Engineer: The target is a DUF4262 domain-containing protein from Bacteroidota: MSNDHCQHLPISKEKIQKKIDQYGCFIVQIQEDDYLPAFVYTIGLYQQYGHPEIICFGLSVEVMASLLNDACDLIKKGQSFAPGTSYDDFLDNYPVQFITVDQAYYPYYLGTGCFFYGHNRFPALQLIWPDKQSLFPWEPEFNPNWLRKQPLLDRNSDFMFQEEKNLAVFTSRQILEGSPILYIYHDEDGDWQFLNEEETKEQDVRIVALSEIAKIDPGIKELHLLSYGQRAWRASPKDKWQWE

The starting minibinder is: GNYVTLTREEAKLLFLLFLLEALKGILSDDELKIFKEYLDRFLPRMERRKRRYEERNGGRRREDD

In silico complex, binder last:
């Protein structure tokens, strides 16, 4: 919190404010990495127009920024967006919808917004885009290959891990088919592995969202504090975790 | 333009700075120094982790398989 920290900030509140004053909103673009999709969000829609900020996941940064700039322009003209309605204003031949972002997710995704506003009481909506069959991620037949692209931030806010809901983690085919999770590794490099055995063959390795594993076995949330380089195991689902 | 591009680590740093500011009237000067020391180390540690992930993603999964 000293002046030394101000010298290393990637952006200042004053610079954000100047951009909001000039353009009507400001866009934060968060780069994808090998484990997590890119996302973008607005800062300033609430301050300038009383409209919730908007966040979007899982498309290219360029496309998502274009969608949010379009939303900003429509909001300047008096449009408002809300959950429970499909909107055709954004994607050719596909609707989008909005869901409310639960404030429990603000530390994960809206940190620059919290930094700018100095509080977390600003509202936010998530823009949700559908698969090629126009199904949304909460619908039963949504394309399963695209589930990890968009974490749904209006639900499951009791998620305890410091990592993001849609962090790519390693598991096994056997776990996805119903075998119990008996070994959990949190590697020195930040990888998470949720396995039925100490070793998993290459053909059986699967990558899923961290939140998908938590849904399969809610008992793993006890291990959200498992440190880098640590592991835990148990003999059966009814046994206590042994930490190493 | 009207944007900034951040890594996830940089975005988390900004949230931590917001949190520290919110705690300023609650924490002692000694506790604030501990938070400052943590923040000074935050960005280099996260960049180091990101580099190792890229190295392991190319090799670790194939070796385990």
């Amino acid at each position: 919190m000293s002046n030394d920290h101000c010298q290393h900030l990637p952006i200042s509140k004053e610079k954000i404010q100047k951009k909001i004053d000039q353009y009507g909103c400001f866009i934060v673009q968060i780069q994808e990495d090998d484990y997590l999709p890119a996302f973008v969000y607005t800062i300033g829609l609430y301050q300038q127009y009383g409209h919730p900020e908007i966040i979007c996941f899982g498309l290219s940064v360029e496309v998502m920024a274009s969608l949010l700039n379009d939303a900003c322009d429509l909001i300047k003209k008096g449009q408002s967006f809300a959950p429970g309605t499909s909107y055709d204003d954004f994607l050719d031949n596909y609707p989008v919808q909005f869901i409310t972002v639960d404030q429990a997710y603000y530390p994960y995704y809206l940190g620059t917004g919290c930094f700018f506003y100095g509080h977390n009481r600003f509202p936010a909506l998530q823009l949700i885009w559908p698969d090629k069959q126009s199904l949304f991620p909460w619908e039963p037949e949504f394309n399963p290959n695209w589930l990890r692209k968009q974490p749904l931030l209006d639900r499951n806010s009791d998620f305890m891990f410091q990592e993001e809901k849609n962090l790519a983690v390693f598991t096994s085919r056997q776990i996805l088919e119903g075998s119990p999770i008996l070994y959990i590794y949190h590697d020195e490099d930040g990888d998470w592995q949720f396995l039925n055995e100490e070793e998993t063959k290459e053909q059986d390795v699967r990558i899923v969202a961290l939140s998908e594993i938590a849904k399969i076995d809610p008992g793993i949330k006890e291990l959200h504090l498992l440190s880098y380089g640590q592991r835990a195991w148990r003999a059966s689902p009814k046994d206590k975790w042994q930490w190493e | 333009g009207n944007y900034v591009t951040l890594t996830r680590e940089e975005a988390k740093l900004l949230f931590l700075l917001f949190l520290l500011e919110a705690l300023k009237g609650i924490l002692s000067d000694d506790e604030l120094k501990i938070f400052k020391e943590y923040l000074d180390r935050f960005l280099p540690r996260m960049e180091r982790r990101k580099r190792r992930y890229e190295e392991r993603n190319g090799g670790r999964r194939r070796e385990d398989d």

Analyst: All structures and effects on binding here are computed predictions, not measurements.

Engineer: What does L14Y do, in the binder's first helix?

Analyst: It ranks higher and becomes the incumbent. Leucine rests against target Pro10, Thr112 and Phe115. Tyrosine keeps those partners, adds Leu9 and hydrogen-bonds to the Ile11 backbone. A ring with a polar tip seems to suit this partly greasy site, though the pose also shifts and binder Arg8 changes salt-bridge partners.

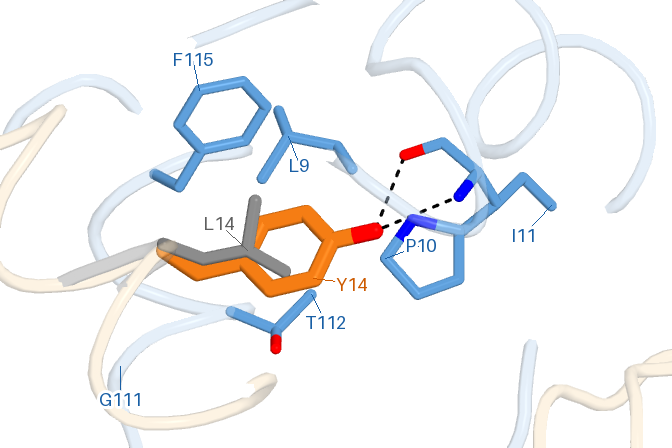
L14Y, with the old side chain gray, the new one orange, and target residues including Pro10, Ile11 and Phe115 blue. Only one of the repeated predictions is pictured each time, with dashes for its possible hydrogen bonds; the discussion ignores those that don't recur across predictions.

Engineer: And A11N, on the same helix?

Analyst: This mutant ranks higher and is carried forward. Alanine only grazes target Ile30 and Gly111. Asparagine reaches Ile30 and Tyr41, hydrogen-bonding to the Tyr41 and Thr112 side chains and the Tyr109 and Thr112 backbone. Its amide, both donor and acceptor, probably satisfies polar groups that alanine cannot.

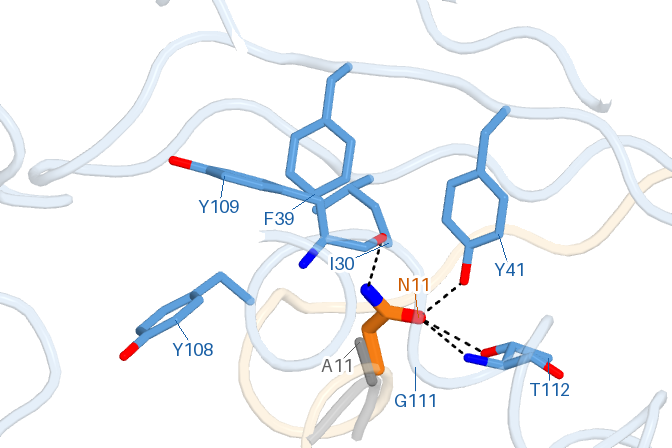
A11N beside target Ile30, Tyr41, Tyr109 and Thr112.

Engineer: What about N11V there?

Analyst: It ranks far lower, so Asn11 stays. Valine touches target Ile30 and Tyr109 but cannot make the amide's hydrogen bonds, the likely cost. Binder Thr5 also loses its hydrogen bond to target Gln29.

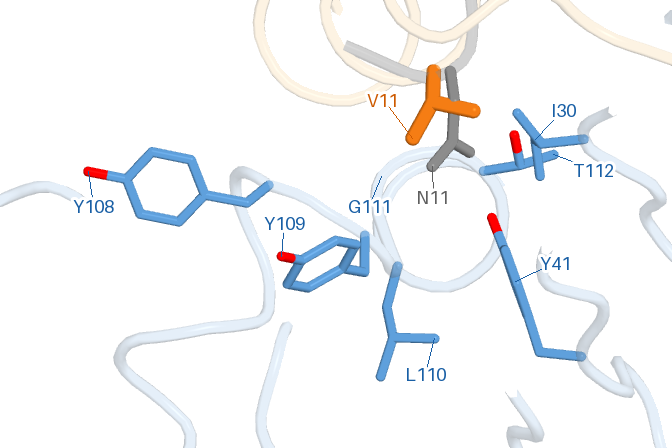
N11V with target Ile30, Tyr41 and Tyr109.

Engineer: How does L43Y fare, in the second helix?

Analyst: It ranks about level with the incumbent and is not kept. Leucine lies against target His5 and His8, while tyrosine meets only His8. The larger ring brings no apparent advantage.

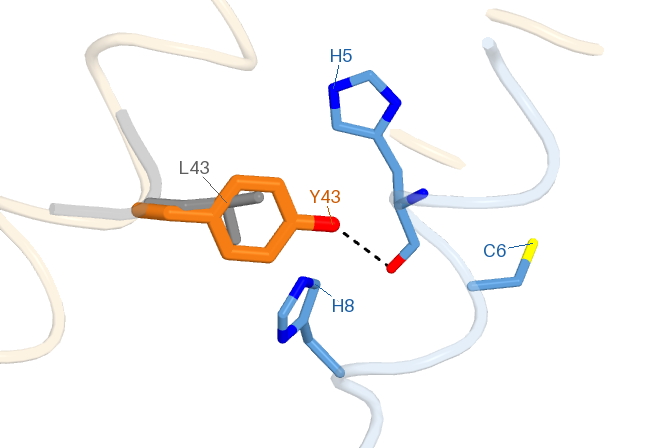
L43Y near target His5, Cys6 and His8.

Engineer: And F18K, back in the first helix?

Analyst: Lysine ranks lower. Phenylalanine covers target Cys114, Phe115, Gly118 and His119. Lysine gives up His119 and hydrogen-bonds to Asn120 as the pose moves. A flexible, charged chain is probably a poor substitute for a broad ring on this patch.

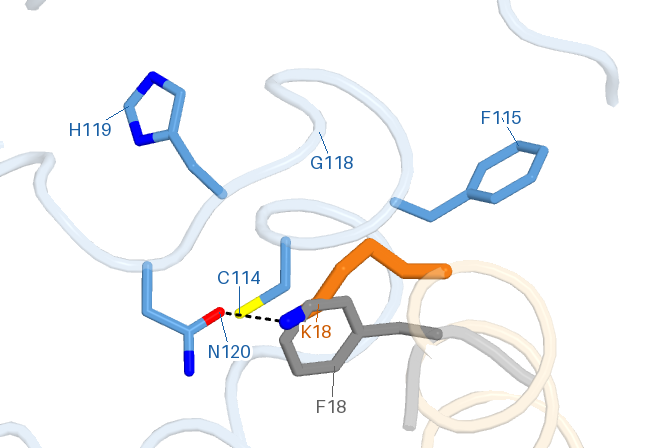
F18K against target Cys114, Phe115, His119 and Asn120.

Engineer: What happens with D65Y, at the binder's C-terminus?

Analyst: The ranking is essentially unchanged, and the incumbent stays. Aspartate scarcely reaches target Lys15, whereas tyrosine settles against Trp146. An aromatic contact at the end of a possibly mobile tail may be worth little.

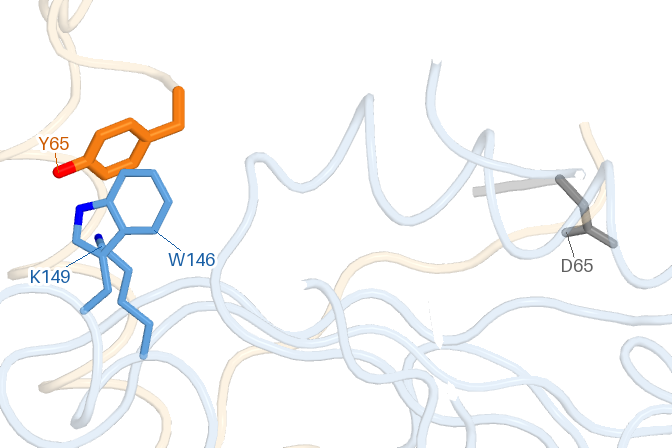
D65Y near target Trp146 and Lys149, with the old binder laid onto the new pose.

Engineer: And R60K, in that same tail?

Analyst: That one ranks lower. Neither residue has a lasting contact with the target, so local chemistry does not explain it. The pose shifts, and binder Tyr14 and Leu17 lose target Pro10 and His5, respectively.

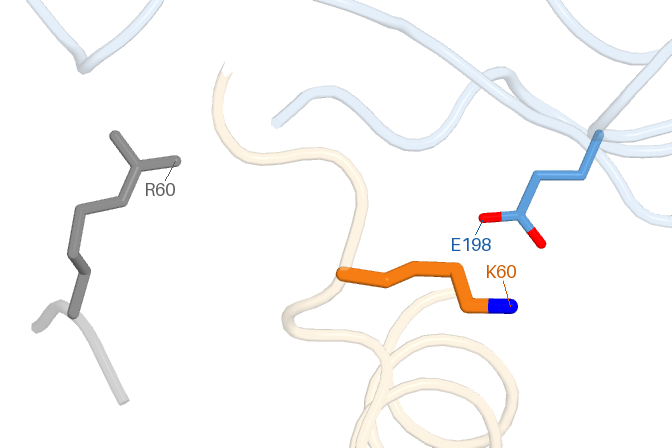
R60K and target Glu198, with the old binder overlaid on the new pose.

Engineer: What does L6Y do, in the binder's strand?

Analyst: The mutant ranks far lower. Leucine fits among target Pro10, Val28 and Ile30 while its backbone pairs with Gln29 and Gln31. Tyrosine trades Pro10 for Thr112 and loses the Gln31 backbone bond in a shifted pose. The ring may be too bulky here.

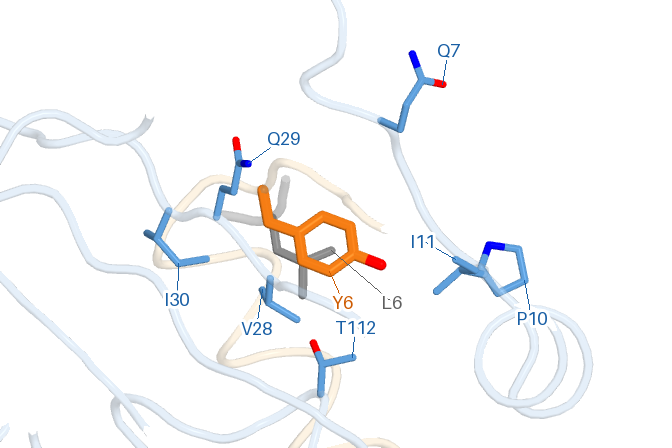
L6Y among target Pro10, Val28, Ile30 and Thr112.

Engineer: How about G1L, at the N-terminus?

Analyst: It ranks about the same, so glycine remains. The backbone hydrogen bond to target Lys19 persists and another forms to Tyr23, but the added side chain finds no steady partner.

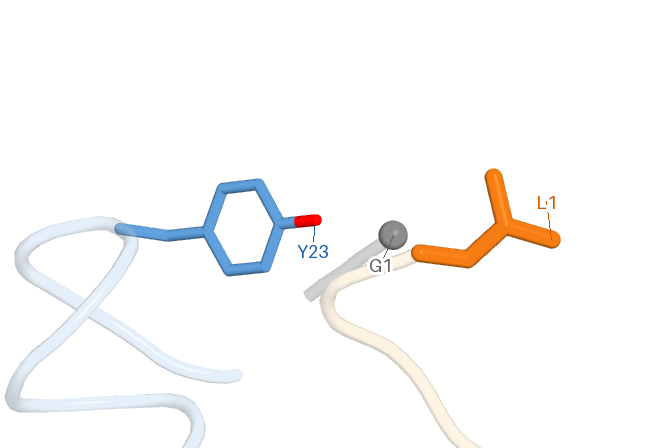
G1L beside target Tyr23.

Engineer: And R60S, in the tail?

Analyst: Serine ranks lower. Like arginine, it makes no stable contact with the target, so the cause is unclear. As with lysine, binder Tyr14 and Leu17 lose target Pro10 and His5. Lost charge alone cannot account for both mutants, since lysine keeps it.

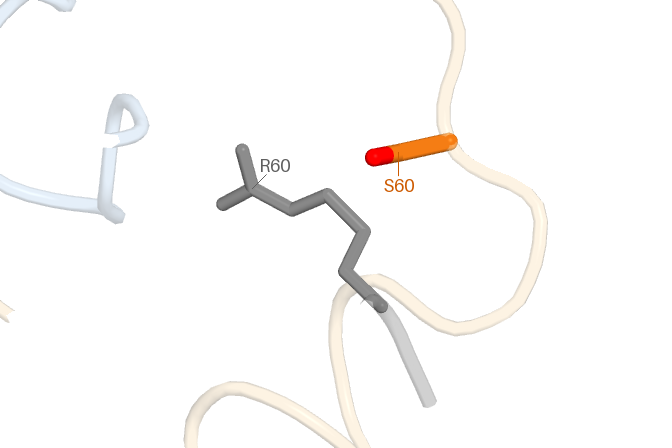
R60S, with the old binder laid onto the new pose and no target residue close enough to draw.

Engineer: What about N11L, in the first helix?

Analyst: It ranks lower than the incumbent. Leucine nestles among target Ile30, Phe39, Tyr41, Tyr109 and Gly111, yet asparagine's hydrogen bonds are gone. Together with valine, this suggests that greasy contact does not replace polar pairing in this pocket.

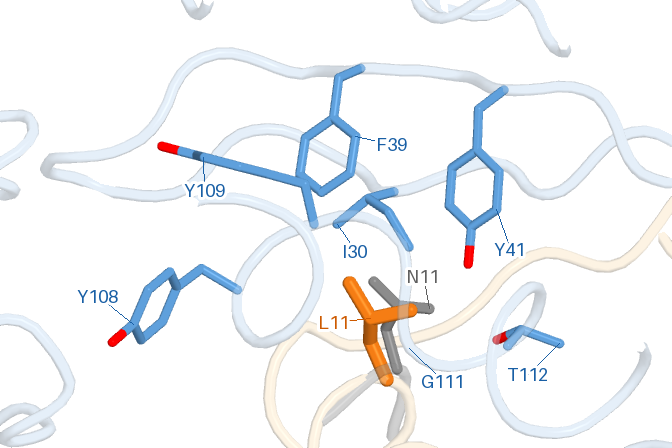
N11L among target Ile30, Phe39, Tyr41 and Tyr109.

Engineer: And L43I, in the second helix?

Analyst: Isoleucine ranks higher, giving a new incumbent. It touches target His5 and His8, just as leucine does. Elsewhere, binder Glu47 gains a hydrogen bond to target His8, and binder Leu17 meets target Cys6. The different branching may seat the helices better against the target's N-terminal segment.

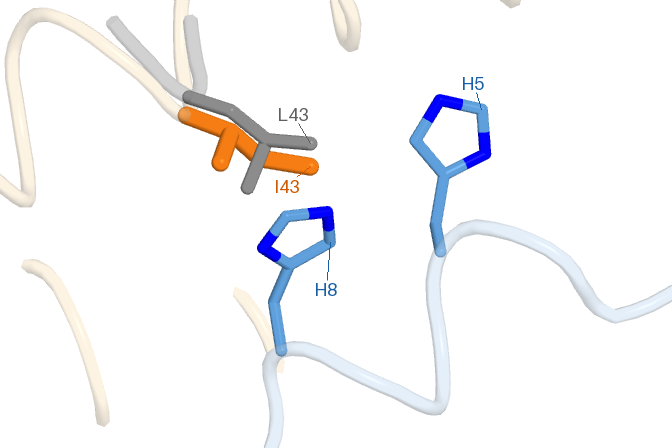
L43I next to target His5 and His8.

Engineer: How does N11R compare?

Analyst: It ranks far lower. Arginine lies along target Ile30 and Phe39 and hydrogen-bonds to the Tyr108 backbone, but forfeits asparagine's bonds to Tyr41, Tyr109 and Thr112. Polarity alone seems insufficient, and this long, charged chain probably cannot match the amide's geometry.

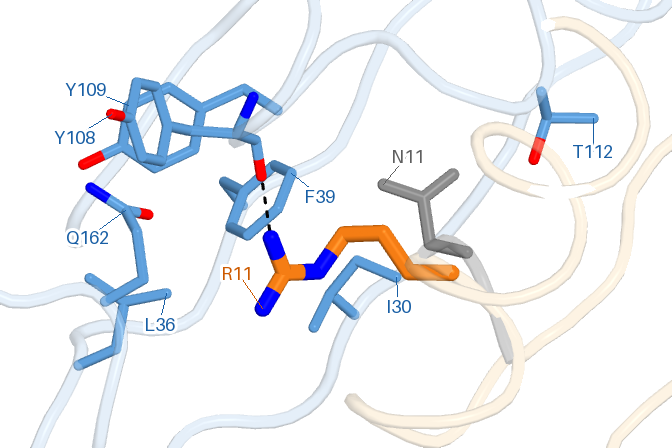
N11R with target Ile30, Phe39, Tyr108 and Thr112.

Engineer: What about L6F, in the strand?

Analyst: Phenylalanine ranks lower. The backbone pairing and the contact with target Pro10 survive, but the side chain loses Val28 and Ile30. As with tyrosine, binder Val4 also loses target Ile11. Both rings appear to fit less well than leucine.

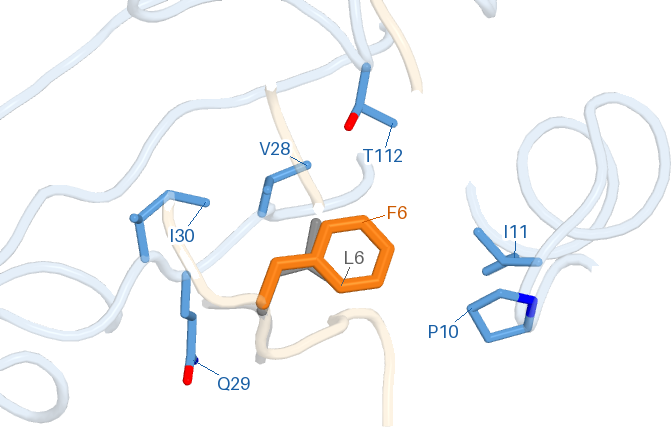
L6F beside target Pro10, Val28 and Ile30.

Engineer: And N2G, in the loop before the strand?

Analyst: This mutation ranks lower. Asparagine leans on target Tyr23 and hydrogen-bonds to Asn69 and the Cys25 backbone. Glycine retains only the backbone pairing with Ile27, and binder Gly1 lets go of target Lys19. The amide probably pins down the start of the strand.

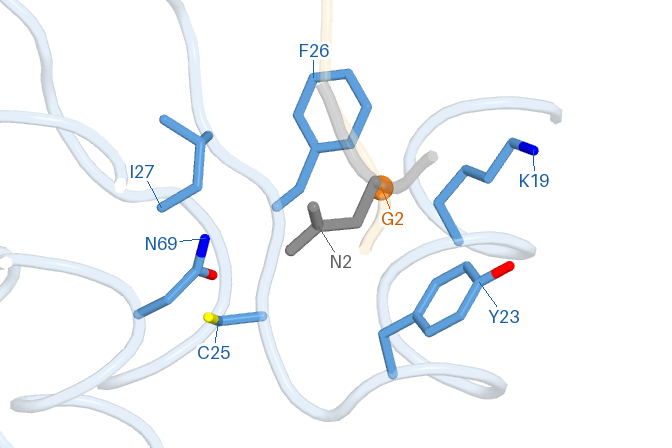
N2G near target Tyr23, Cys25, Ile27 and Asn69.

Engineer: What does K24L do, in the first helix?

Analyst: It ranks far lower. Lysine only brushes target Ser2 and leucine has no consistent partner, so local contacts leave the drop unexplained. The pose changes, and binder Leu6 loses target Ile30 and its backbone pairing with Gln31, which may contribute.

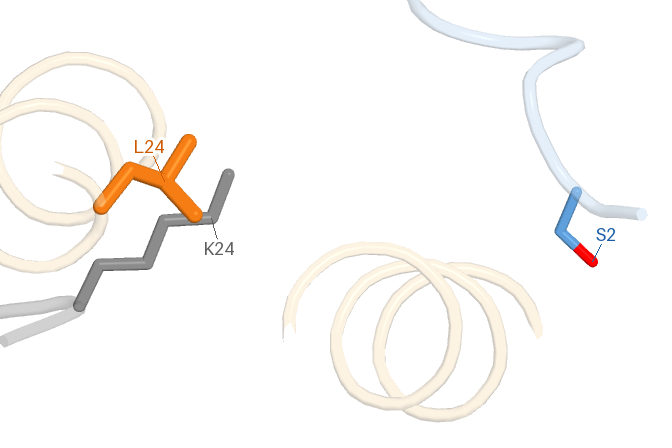
K24L near target Ser2.

Engineer: Which design is best overall?

Analyst: The one carrying A11N+L14Y+L43I, which ranks far higher than the start and has a confidently predicted interface: GNYVTLTREENKLYFLLFLLEALKGILSDDELKIFKEYLDRFIPRMERRKRRYEERNGGRRREDD

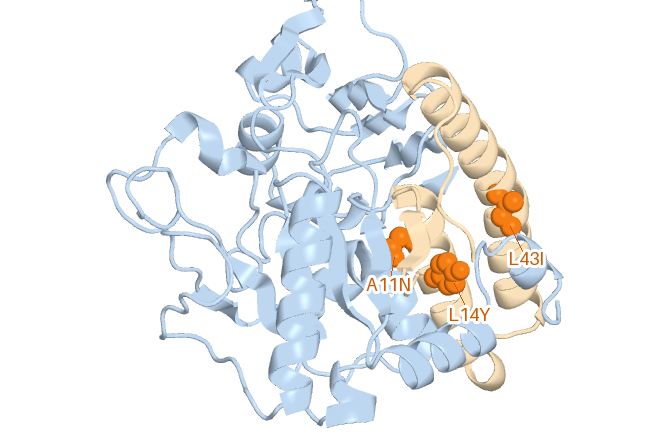
The final complex, with the target pale blue, the binder pale orange and the side chains changed by A11N+L14Y+L43I as orange spheres.

Engineer: So what does this target want from a binder?

Analyst: The predictions favor a short strand whose backbone pairs with target Ile27, Gln29 and Gln31, anchored by an amide at binder position 2 and leucine at 6. In the first helix, they favor asparagine at 11 for hydrogen bonds to target Tyr41, Tyr109 and Thr112, tyrosine at 14 to combine ring contact with a bond to target Ile11, and phenylalanine at 18 over target Cys114 and Phe115. In the second helix, isoleucine at 43 is preferred against target His5 and His8.

They disfavor aromatic rings at binder position 6, aliphatic or long charged residues at 11, lysine at 18 and glycine at 2. Larger side chains at the termini bring no predicted gain. Binder Lys24 and Arg60 are best retained: although they make little or no contact with the target, each replacement tried ranks lower, and far lower in the case of K24L.